# Fitting an antibody Fv to the helices and loops of YddM

A surface that mixes nonpolar side chains with exposed backbone poses two problems at once. A binder must cover the nonpolar groups closely, and it must supply hydrogen bonds to the polar groups it cuts off from water. The site considered here, on the putative HTH-type transcriptional regulator YddM from Brevundimonas, is such a surface.

Target sequence: MTKMTAPTHPGEIIRDHILPAFGLTIVSAAEALGVARPGFNTMLNGKRALTHEMALKIEALTGVSAEMLTNAQNEYDLAEARARKREIVAGIKKLQPIAA

Starting Fv: VH: QVQLVQSGAEVKKPGASVKVSCKASGYTSTNPVIHWVRQAPGQGLEWMGYINLRFGITSYHQNFKDRVTMTRDTSISTAYMELSRLRSDDTAVYYCARPLIEDGLIIEFAIWGQGTTVTVSS VL: DIVMSQSPSSLSASVGDRVTITCKSSQSFSSYSKWFQPLAWYQQKPGKSPKLLIYWASTRASGVPDRFSGSGSGTDFTLTISSLQPEDFATYYCQQSRGQYTFGQGTKLEIK

Predicted structure:
Amino acid sequence: MTKMTAPTHPGEIIRDHILPAFGLTIVSAAEALGVARPGFNTMLNGKRALTHEMALKIEALTGVSAEMLTNAQNEYDLAEARARKREIVAGIKKLQPIAA
Amino acid sequence: QVQLVQSGAEVKKPGASVKVSCKASGYTSTNPVIHWVRQAPGQGLEWMGYINLRFGITSYHQNFKDRVTMTRDTSISTAYMELSRLRSDDTAVYYCARPLIEDGLIIEFAIWGQGTTVTVSS
Amino acid sequence: DIVMSQSPSSLSASVGDRVTITCKSSQSFSSYSKWFQPLAWYQQKPGKSPKLLIYWASTRASGVPDRFSGSGSGTDFTLTISSLQPEDFATYYCQQSRGQYTFGQGTKLEIK
Repeated sequence: MTKMTAPTHPGEIIRDHILPAFGLTIVSAAEALGVARPGFNTMLNGKRALTHEMALKIEALTGVSAEMLTNAQNEYDLAEARARKREIVAGIKKLQPIAA
Repeated sequence: QVQLVQSGAEVKKPGASVKVSCKASGYTSTNPVIHWVRQAPGQGLEWMGYINLRFGITSYHQNFKDRVTMTRDTSISTAYMELSRLRSDDTAVYYCARPLIEDGLIIEFAIWGQGTTVTVSS
Repeated sequence: DIVMSQSPSSLSASVGDRVTITCKSSQSFSSYSKWFQPLAWYQQKPGKSPKLLIYWASTRASGVPDRFSGSGSGTDFTLTISSLQPEDFATYYCQQSRGQYTFGQGTKLEIK
């Protein structure tokens, strides 16, 4: 896939760039974070949202900014919503400034 | 203050092997991967692979996987890269590099060793 | 492998000039978030190790002067030096980290 409308899910960034840089496997990372491996793996594959709690745990473990990770999740979520924009904004009319 | 210090220059004949060391020194609290990158004279940079210092897990570029072996000795914070069946076109400077976190972001090739010159000639 | 093509291969410029070096990838990184475009820029002087300038396409590494900036996404990336200085004579490399860590062929910058 060379093009998509949504940015990469933060879980994929963690899986592909962060964990390897620290010599962590999915198993050893889940143990260090104190989380169940199946749910963790689902998030890493982009099938479950990165929560603020998980972002803070990853920051505590690695020093990678929870703010940057949650910004990536927000970007991902907004891009998915924009793919449904016509449906979401149906019937909403933009306001104009109040004339004098 | 983290530094990567590499072993000295090597002169080898075709068909031999070379083993380059990369020792981490200074303050560190992590067991990062160590990347190996080479640069032939007058040429660009070529990634060879990495080794995970904590578990010894390696990832090799396909061009080197049949000839490269990366190992480590965690007791002295040292990574090794061994390249076998050397050819004249393996003449290059060999660098090690490691990641850092800066301002909450991963920098994958943040710290570089000084380089090790390997010359392969008849 | 993802091929990284730099242009120009070399250039000469005067102190104070604005210089732009481009890097084009054979595969798009448009699926990555704007916070995590997997592209870095390095400076290398003769006989020295590469020095990181920019990572994640646009973030300046600590200690790198403000005149260096990176931009771009997808397939097209640029390194800009806003006011060239004599010490900027070097070869510049881009590098992708999407997979297998390939580097561009380099751009040699000479100061007139």

All structures and changes in binding described here are computational predictions rather than experimental observations. Antibody residues are labelled heavy or light and numbered sequentially along each chain.

At the start, heavy I101 and I106 in CDR-H3 lie against target F22, while heavy G104 forms a backbone hydrogen bond with target S65. Heavy N52 bonds to the backbone of target G23. The backbone of CDR-L1 engages target T8, and light W35 and F36 cover target M68.

## Step 1: heavy I101Y and light F36L

Combining heavy I101Y with light F36L scores far below the starting design. Originally, heavy I101 contacts target F22 and G63, and light F36 contacts target I13, M68 and A72. The variant cannot be placed reliably, so its contacts are unknown. Tyrosine may crowd one patch or leucine may underfill the other, and neither is kept.

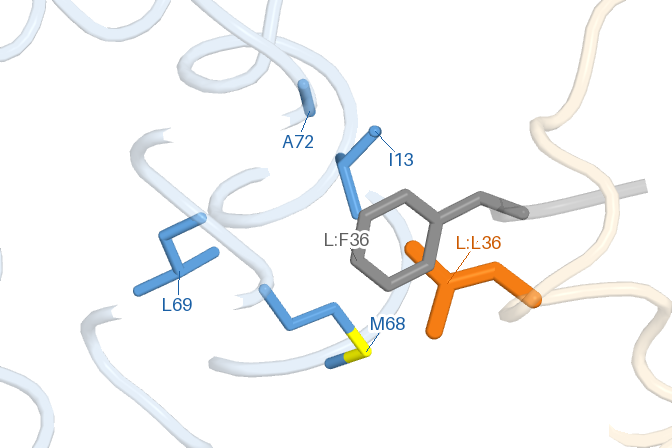
Light F36L near target I13, M68 and A72, with the old side chain gray, the new one orange and target residues blue. Here and below, any dashes link polar atoms that lie close in one sampled model; the description keeps to bonds found in a majority of the models.

## Step 2: heavy V33F and heavy P99M

Heavy V33F with heavy P99M also scores far below the start, which remains the running best. Heavy V33 grazes target P20 and A21, and heavy P99 just reaches target A21. Again, no dependable binding arrangement emerges. There may be no room for larger side chains, or losing proline may disturb the base of CDR-H3.

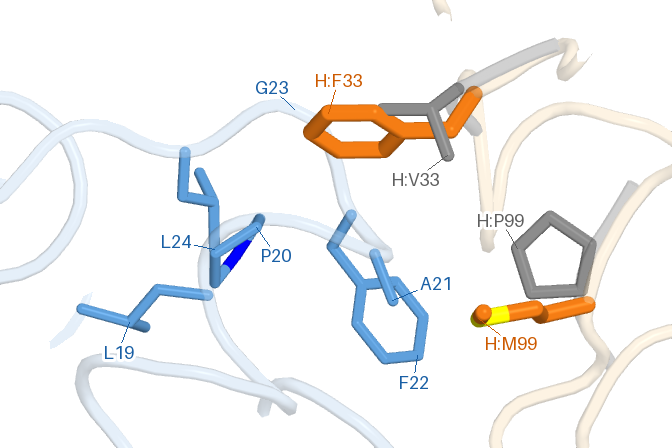
Heavy V33F and P99M, overlaid on the earlier design's pose, near target P20, A21 and F22.

## Step 3: light S33F

With light S33F, the design scores above the start and becomes the running best. Serine only skims target P7, T8, A72 and E75, whereas phenylalanine rests against target T8, I13, A72 and E75. The ring probably buries surface that serine is too small to cover.

The interface also shifts elsewhere. Heavy I57 gains target T25, light F36 trades target M68 for H17, light W35 loses target N71, and light S31 loses its backbone-to-backbone bond with target T8.

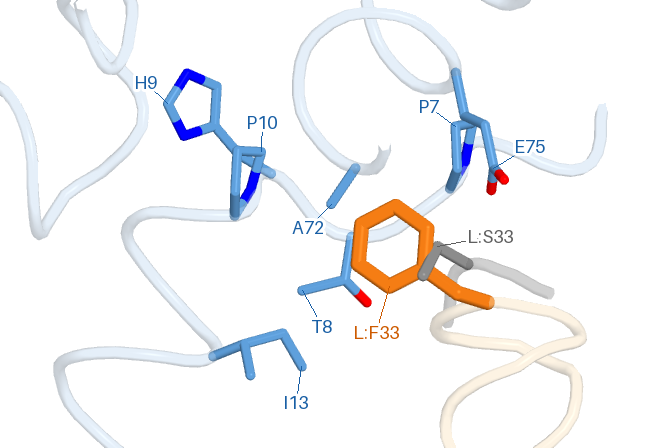
Light S33F among target T8, I13, A72 and E75.

## Step 4: heavy N31F and light R98Q

Heavy N31F plus light R98Q scores below the running best and is discarded. Heavy N31 hydrogen-bonds to the backbone of target A21 and touches target F22. Phenylalanine touches both, but its ring cannot supply that bond. Light residue 98 stays at the fringe of target D16 and H17. The lost bond is a plausible cause, although the pairing leaves this open.

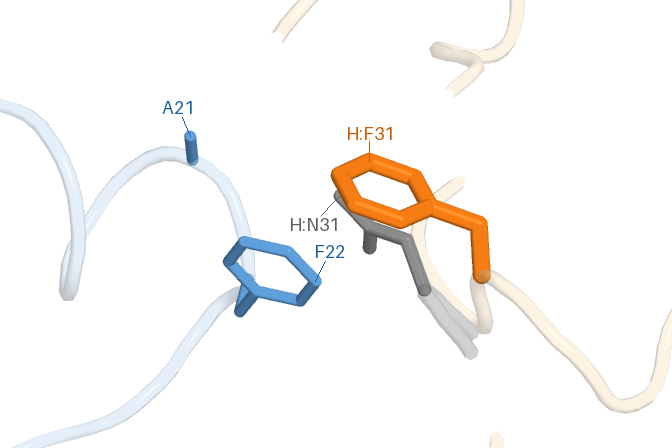
Heavy N31F beside target A21 and F22.

## Step 5: heavy F55M and light Y32W

Substituting heavy F55M and light Y32W gives a variant that scores below the running best. Methionine retains the contact with target L24, while light residue 32 moves from target T8 and I13 to I13 and H17. Light S31 regains its backbone pairing with target T8, and light F36 regains target M68. These recoveries may be outweighed by methionine's flexibility or tryptophan's bulk, and the pair is dropped.

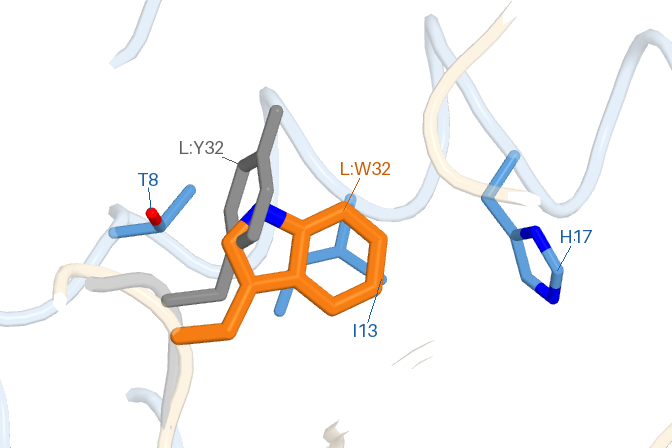
Light Y32W near target T8, I13 and H17.

## Step 6: heavy F55Y and light R98Y

Together, heavy F55Y and light R98Y score above the running best, and both carry forward. Heavy Y55 keeps an aromatic ring against target L24 while adding a hydroxyl. Light R98 only brushes target D16 and H17, but light Y98 hydrogen-bonds to H17 through its backbone. Tyrosine may therefore help by positioning CDR-L3, though neither substitution can be credited alone.

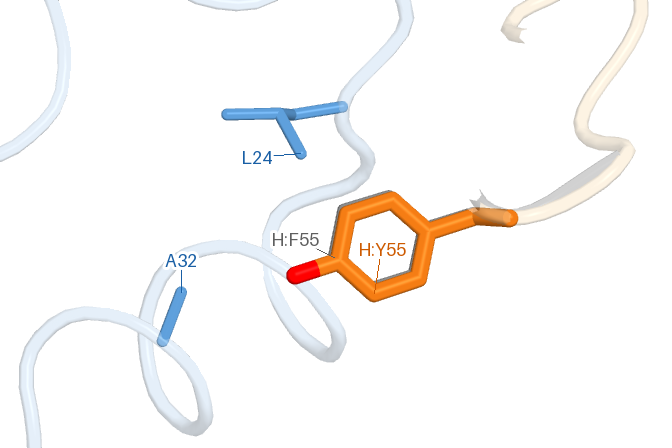
Heavy F55Y near target L24 and A32.

## Step 7: heavy E108G and light F36Y

The variant with heavy E108G and light F36Y scores far below the running best and is set aside. Glycine gives up a marginal contact with target A21, and tyrosine keeps target H17 but loses I13. These small changes hardly explain so large a drop. Glycine might loosen CDR-H3, or the new hydroxyl might suit its surroundings poorly.

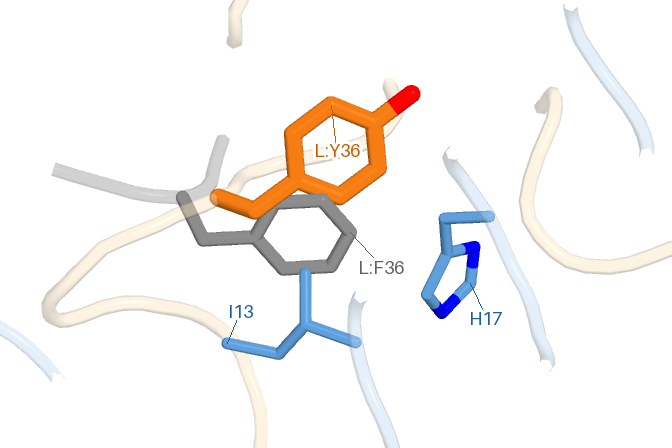
Light F36Y beside target I13 and H17.

## Step 8: heavy I101T and light S31I

Heavy I101T with light S31I scores about level with the running best, which stays in place. The smaller threonine retains target G63 but loses F22. Light I31 gives up serine's hydrogen bond to target T8 and finds no lasting partner, while light W56 gains target M68. The effects may be individually small, or they may cancel.

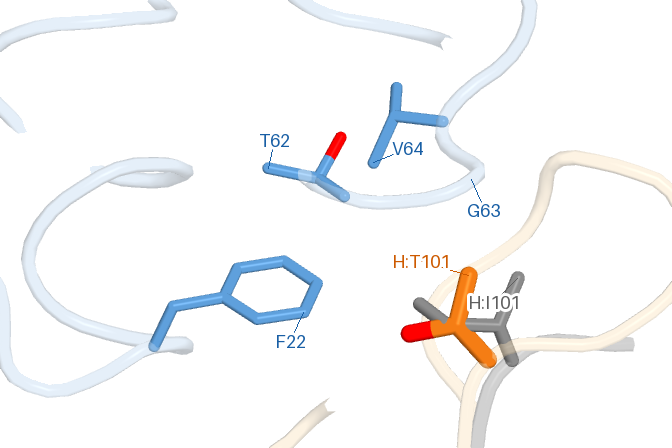
Heavy I101T near target F22 and G63.

## Step 9: heavy I57Q

On its own, heavy I57Q scores about the same as the running best and is not adopted. Isoleucine lies against target T25, and glutamine against target G23. Exchanging one contact for another along the same loop suggests that this position tolerates some polarity.

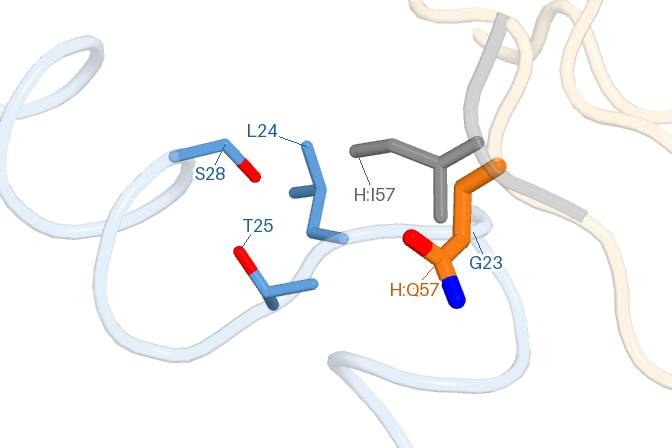
Heavy I57Q alongside target G23, L24 and T25.

## Step 10: light Y32G

Light Y32G scores above the running best and replaces it. Tyrosine leans on target T8, whereas glycine only skirts target T5, P7 and E75. Heavy Y50 also loses its packing against target P20. The contacts do not explain the gain. One possibility is that glycine, with no side chain and a wider range of backbone angles, lets CDR-L1 settle with less strain.

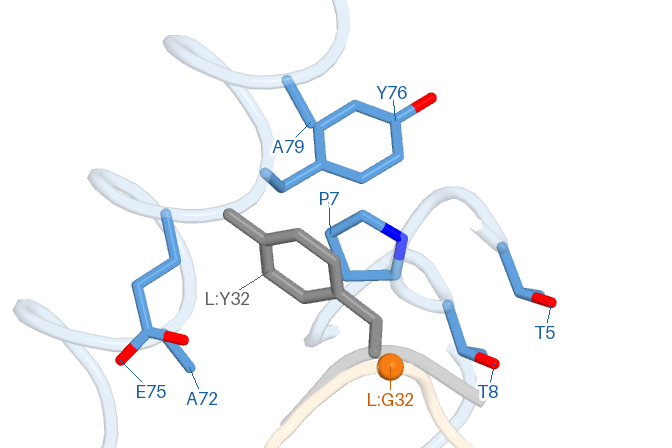
Light Y32G near target T5, P7, T8 and E75.

## Step 11: heavy D103G

Introducing heavy D103G leaves the design scoring level with the running best, so it is not retained at this step. Neither residue holds a stable contact with the target. Elsewhere, heavy Y50 picks up target P20 and light F33 picks up target I13, without evident benefit. The aspartate's charge appears dispensable.

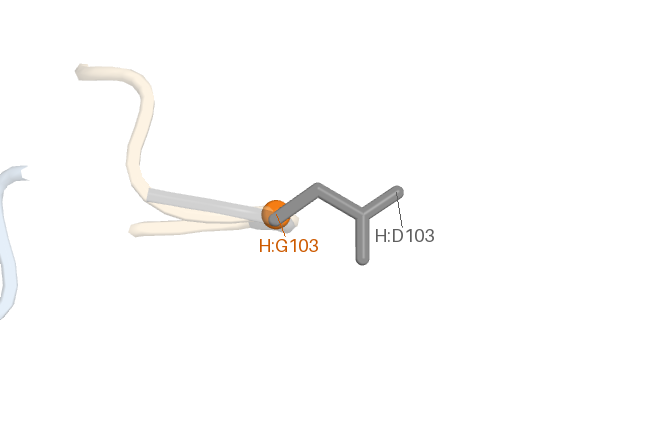
Heavy D103G, with no target residue close enough to be drawn.

## Step 12: heavy N52S

The heavy N52S variant scores below the running best and is rejected. Asparagine hydrogen-bonds to the backbone of target F22 and G23. Serine still touches G23 but makes neither bond, probably because its shorter side chain lacks the amide's reach.

Heavy Y50 also loses its bond to target P20 and its contact with G23, and heavy I106 loses target F22. Heavy V33 gains packing and a backbone bond with target A21, apparently too little to compensate.

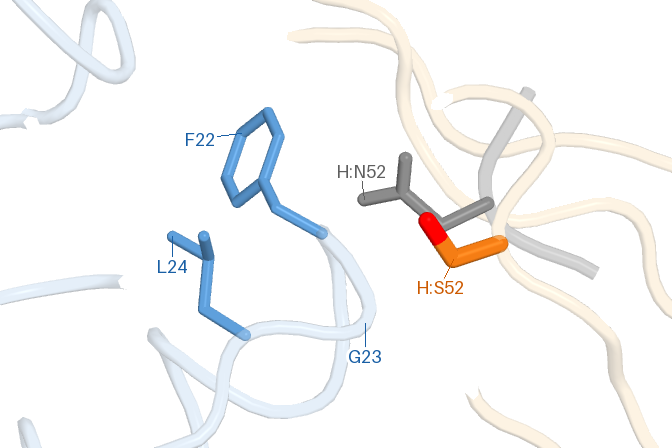
Heavy N52S beside target F22, G23 and L24.

## Step 13: light S31T and light W35G

Pairing light S31T with light W35G scores below the running best, and neither is kept. Threonine preserves the backbone pairing with target T8 and adds packing there, but loses another hydrogen bond to it. Glycine leaves target M68 almost untouched where tryptophan covers it. Light F33 shifts from target P7 and T8 toward M68 and N71, and heavy Y50 gains packing with target P20. Removing the broad indole from the nonpolar methionine is a likely cost, though it is not tested separately.

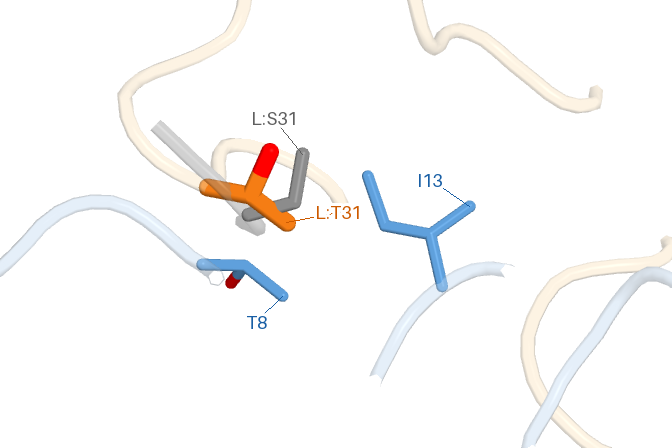
Light S31T near target T8 and I13.

## Step 14: heavy N31S and light Y101N

With heavy N31S and light Y101N, the design scores below the running best, which stands. Serine preserves both the bond to the backbone of target A21 and the contact with F22. Light N101 loses tyrosine's faint contacts with target P20 and A21. So little changes that the cause is unclear, although the tyrosine might support neighbouring loops.

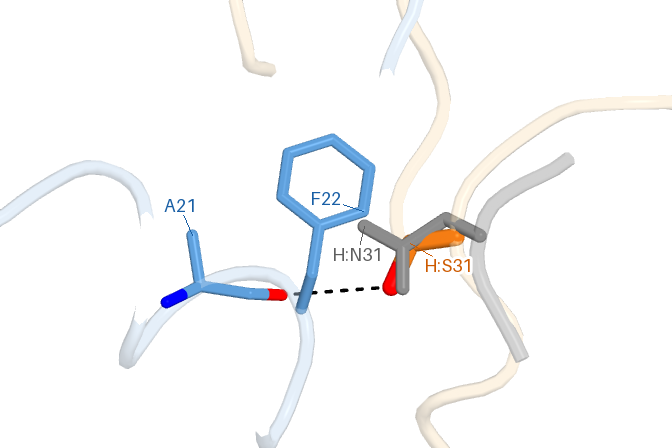
Heavy N31S beside target A21 and F22.

## Step 15: heavy I101R

Heavy I101R scores below the running best and is dropped. Arginine retains target G63 but loses F22. Threonine loses the same contact in step 8 with no net penalty, albeit alongside another substitution. The trouble may therefore lie in placing a long, charged side chain at a largely nonpolar patch.

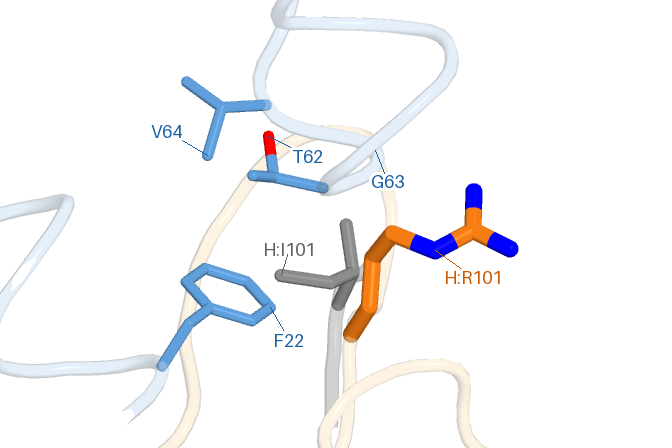
Heavy I101R near target F22, G63 and V64.

## Step 16: heavy N52V and light F33T

Heavy N52V combined with light F33T scores far below the running best and goes no further. Its position on the target is too uncertain to assign contacts. Valine lacks the amide that bonds to the backbone of target F22 and G23, and threonine lacks the ring that spans target P7, T8, A72 and E75. Steps 3 and 12 suggest that both losses contribute.

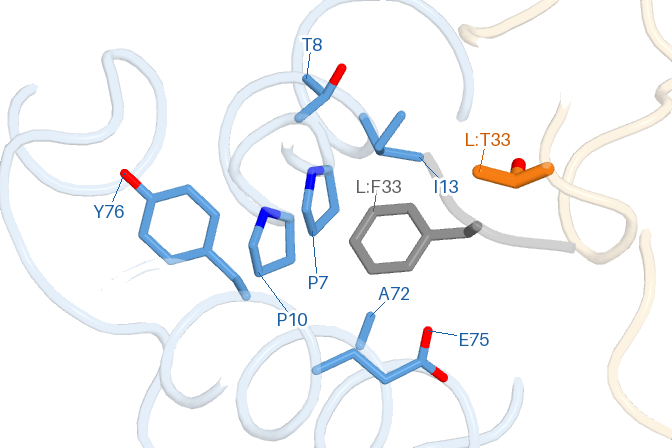
Light F33T, overlaid on the earlier design's pose, near target P7, T8, A72 and E75.

## Step 17: heavy D103G and light S31I

Heavy D103G with light S31I scores above the running best, and both are adopted. Heavy residue 103 still has no stable target contact. Light I31 keeps the backbone hydrogen bonds to target T8 and adds packing against T8 and I13. Light F33 gains target I13 as light F36 loses it, and heavy Y50 gains packing with target P20.

Because heavy D103G alone is neutral in this background, the gain probably comes from light S31I or from the combination. The same isoleucine finds no partner in step 8, where light Y32 and heavy T101 are present, so its value seems to depend on context.

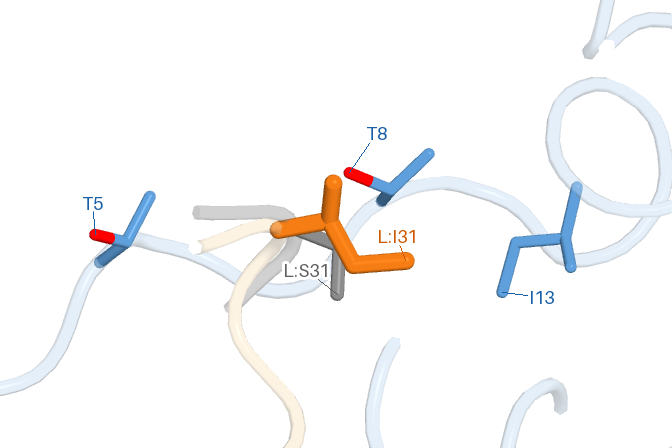
Light S31I near target T5, T8 and I13.

## The resulting design

The best design overall comes from step 17 and scores far above the start. It carries heavy F55Y and D103G, with light S31I, Y32G, S33F and R98Y, and its interface is predicted with confidence.

Final Fv: VH: QVQLVQSGAEVKKPGASVKVSCKASGYTSTNPVIHWVRQAPGQGLEWMGYINLRYGITSYHQNFKDRVTMTRDTSISTAYMELSRLRSDDTAVYYCARPLIEGGLIIEFAIWGQGTTVTVSS VL: DIVMSQSPSSLSASVGDRVTITCKSSQSFSIGFKWFQPLAWYQQKPGKSPKLLIYWASTRASGVPDRFSGSGSGTDFTLTISSLQPEDFATYYCQQSYGQYTFGQGTKLEIK

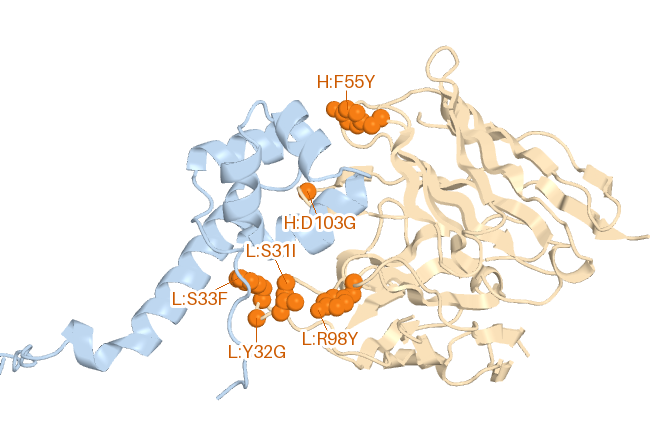
The final complex, with the target pale blue, the binder pale orange and side chains that differ from the start as orange spheres.

## What YddM wants from a binder

Along the backbone of target P20 to G23, the predictions favor hydrogen-bonding side chains at heavy 31, 50 and 52, with asparagine preferred over serine at 52. Nonpolar contacts surround these bonds: heavy I101 and I106 meet target F22, and aromatic heavy Y55 meets target L24. The backbones of heavy G104 and light Y98 bond to target S65 and H17, respectively.

Around target T8, I13 and A72, the predictions favor an aromatic ring at light 33, glycine at light 32 and, in that setting, isoleucine at light 31. Light W35 covers target M68, and light F36 lies against target H17.

The predictions argue against shortening heavy N52 or placing arginine at heavy 101. Less certainly, because the evidence comes from paired substitutions, they also disfavor enlarging heavy V33 and P99, stripping the side chain from heavy E108 or light W35, and replacing light F36.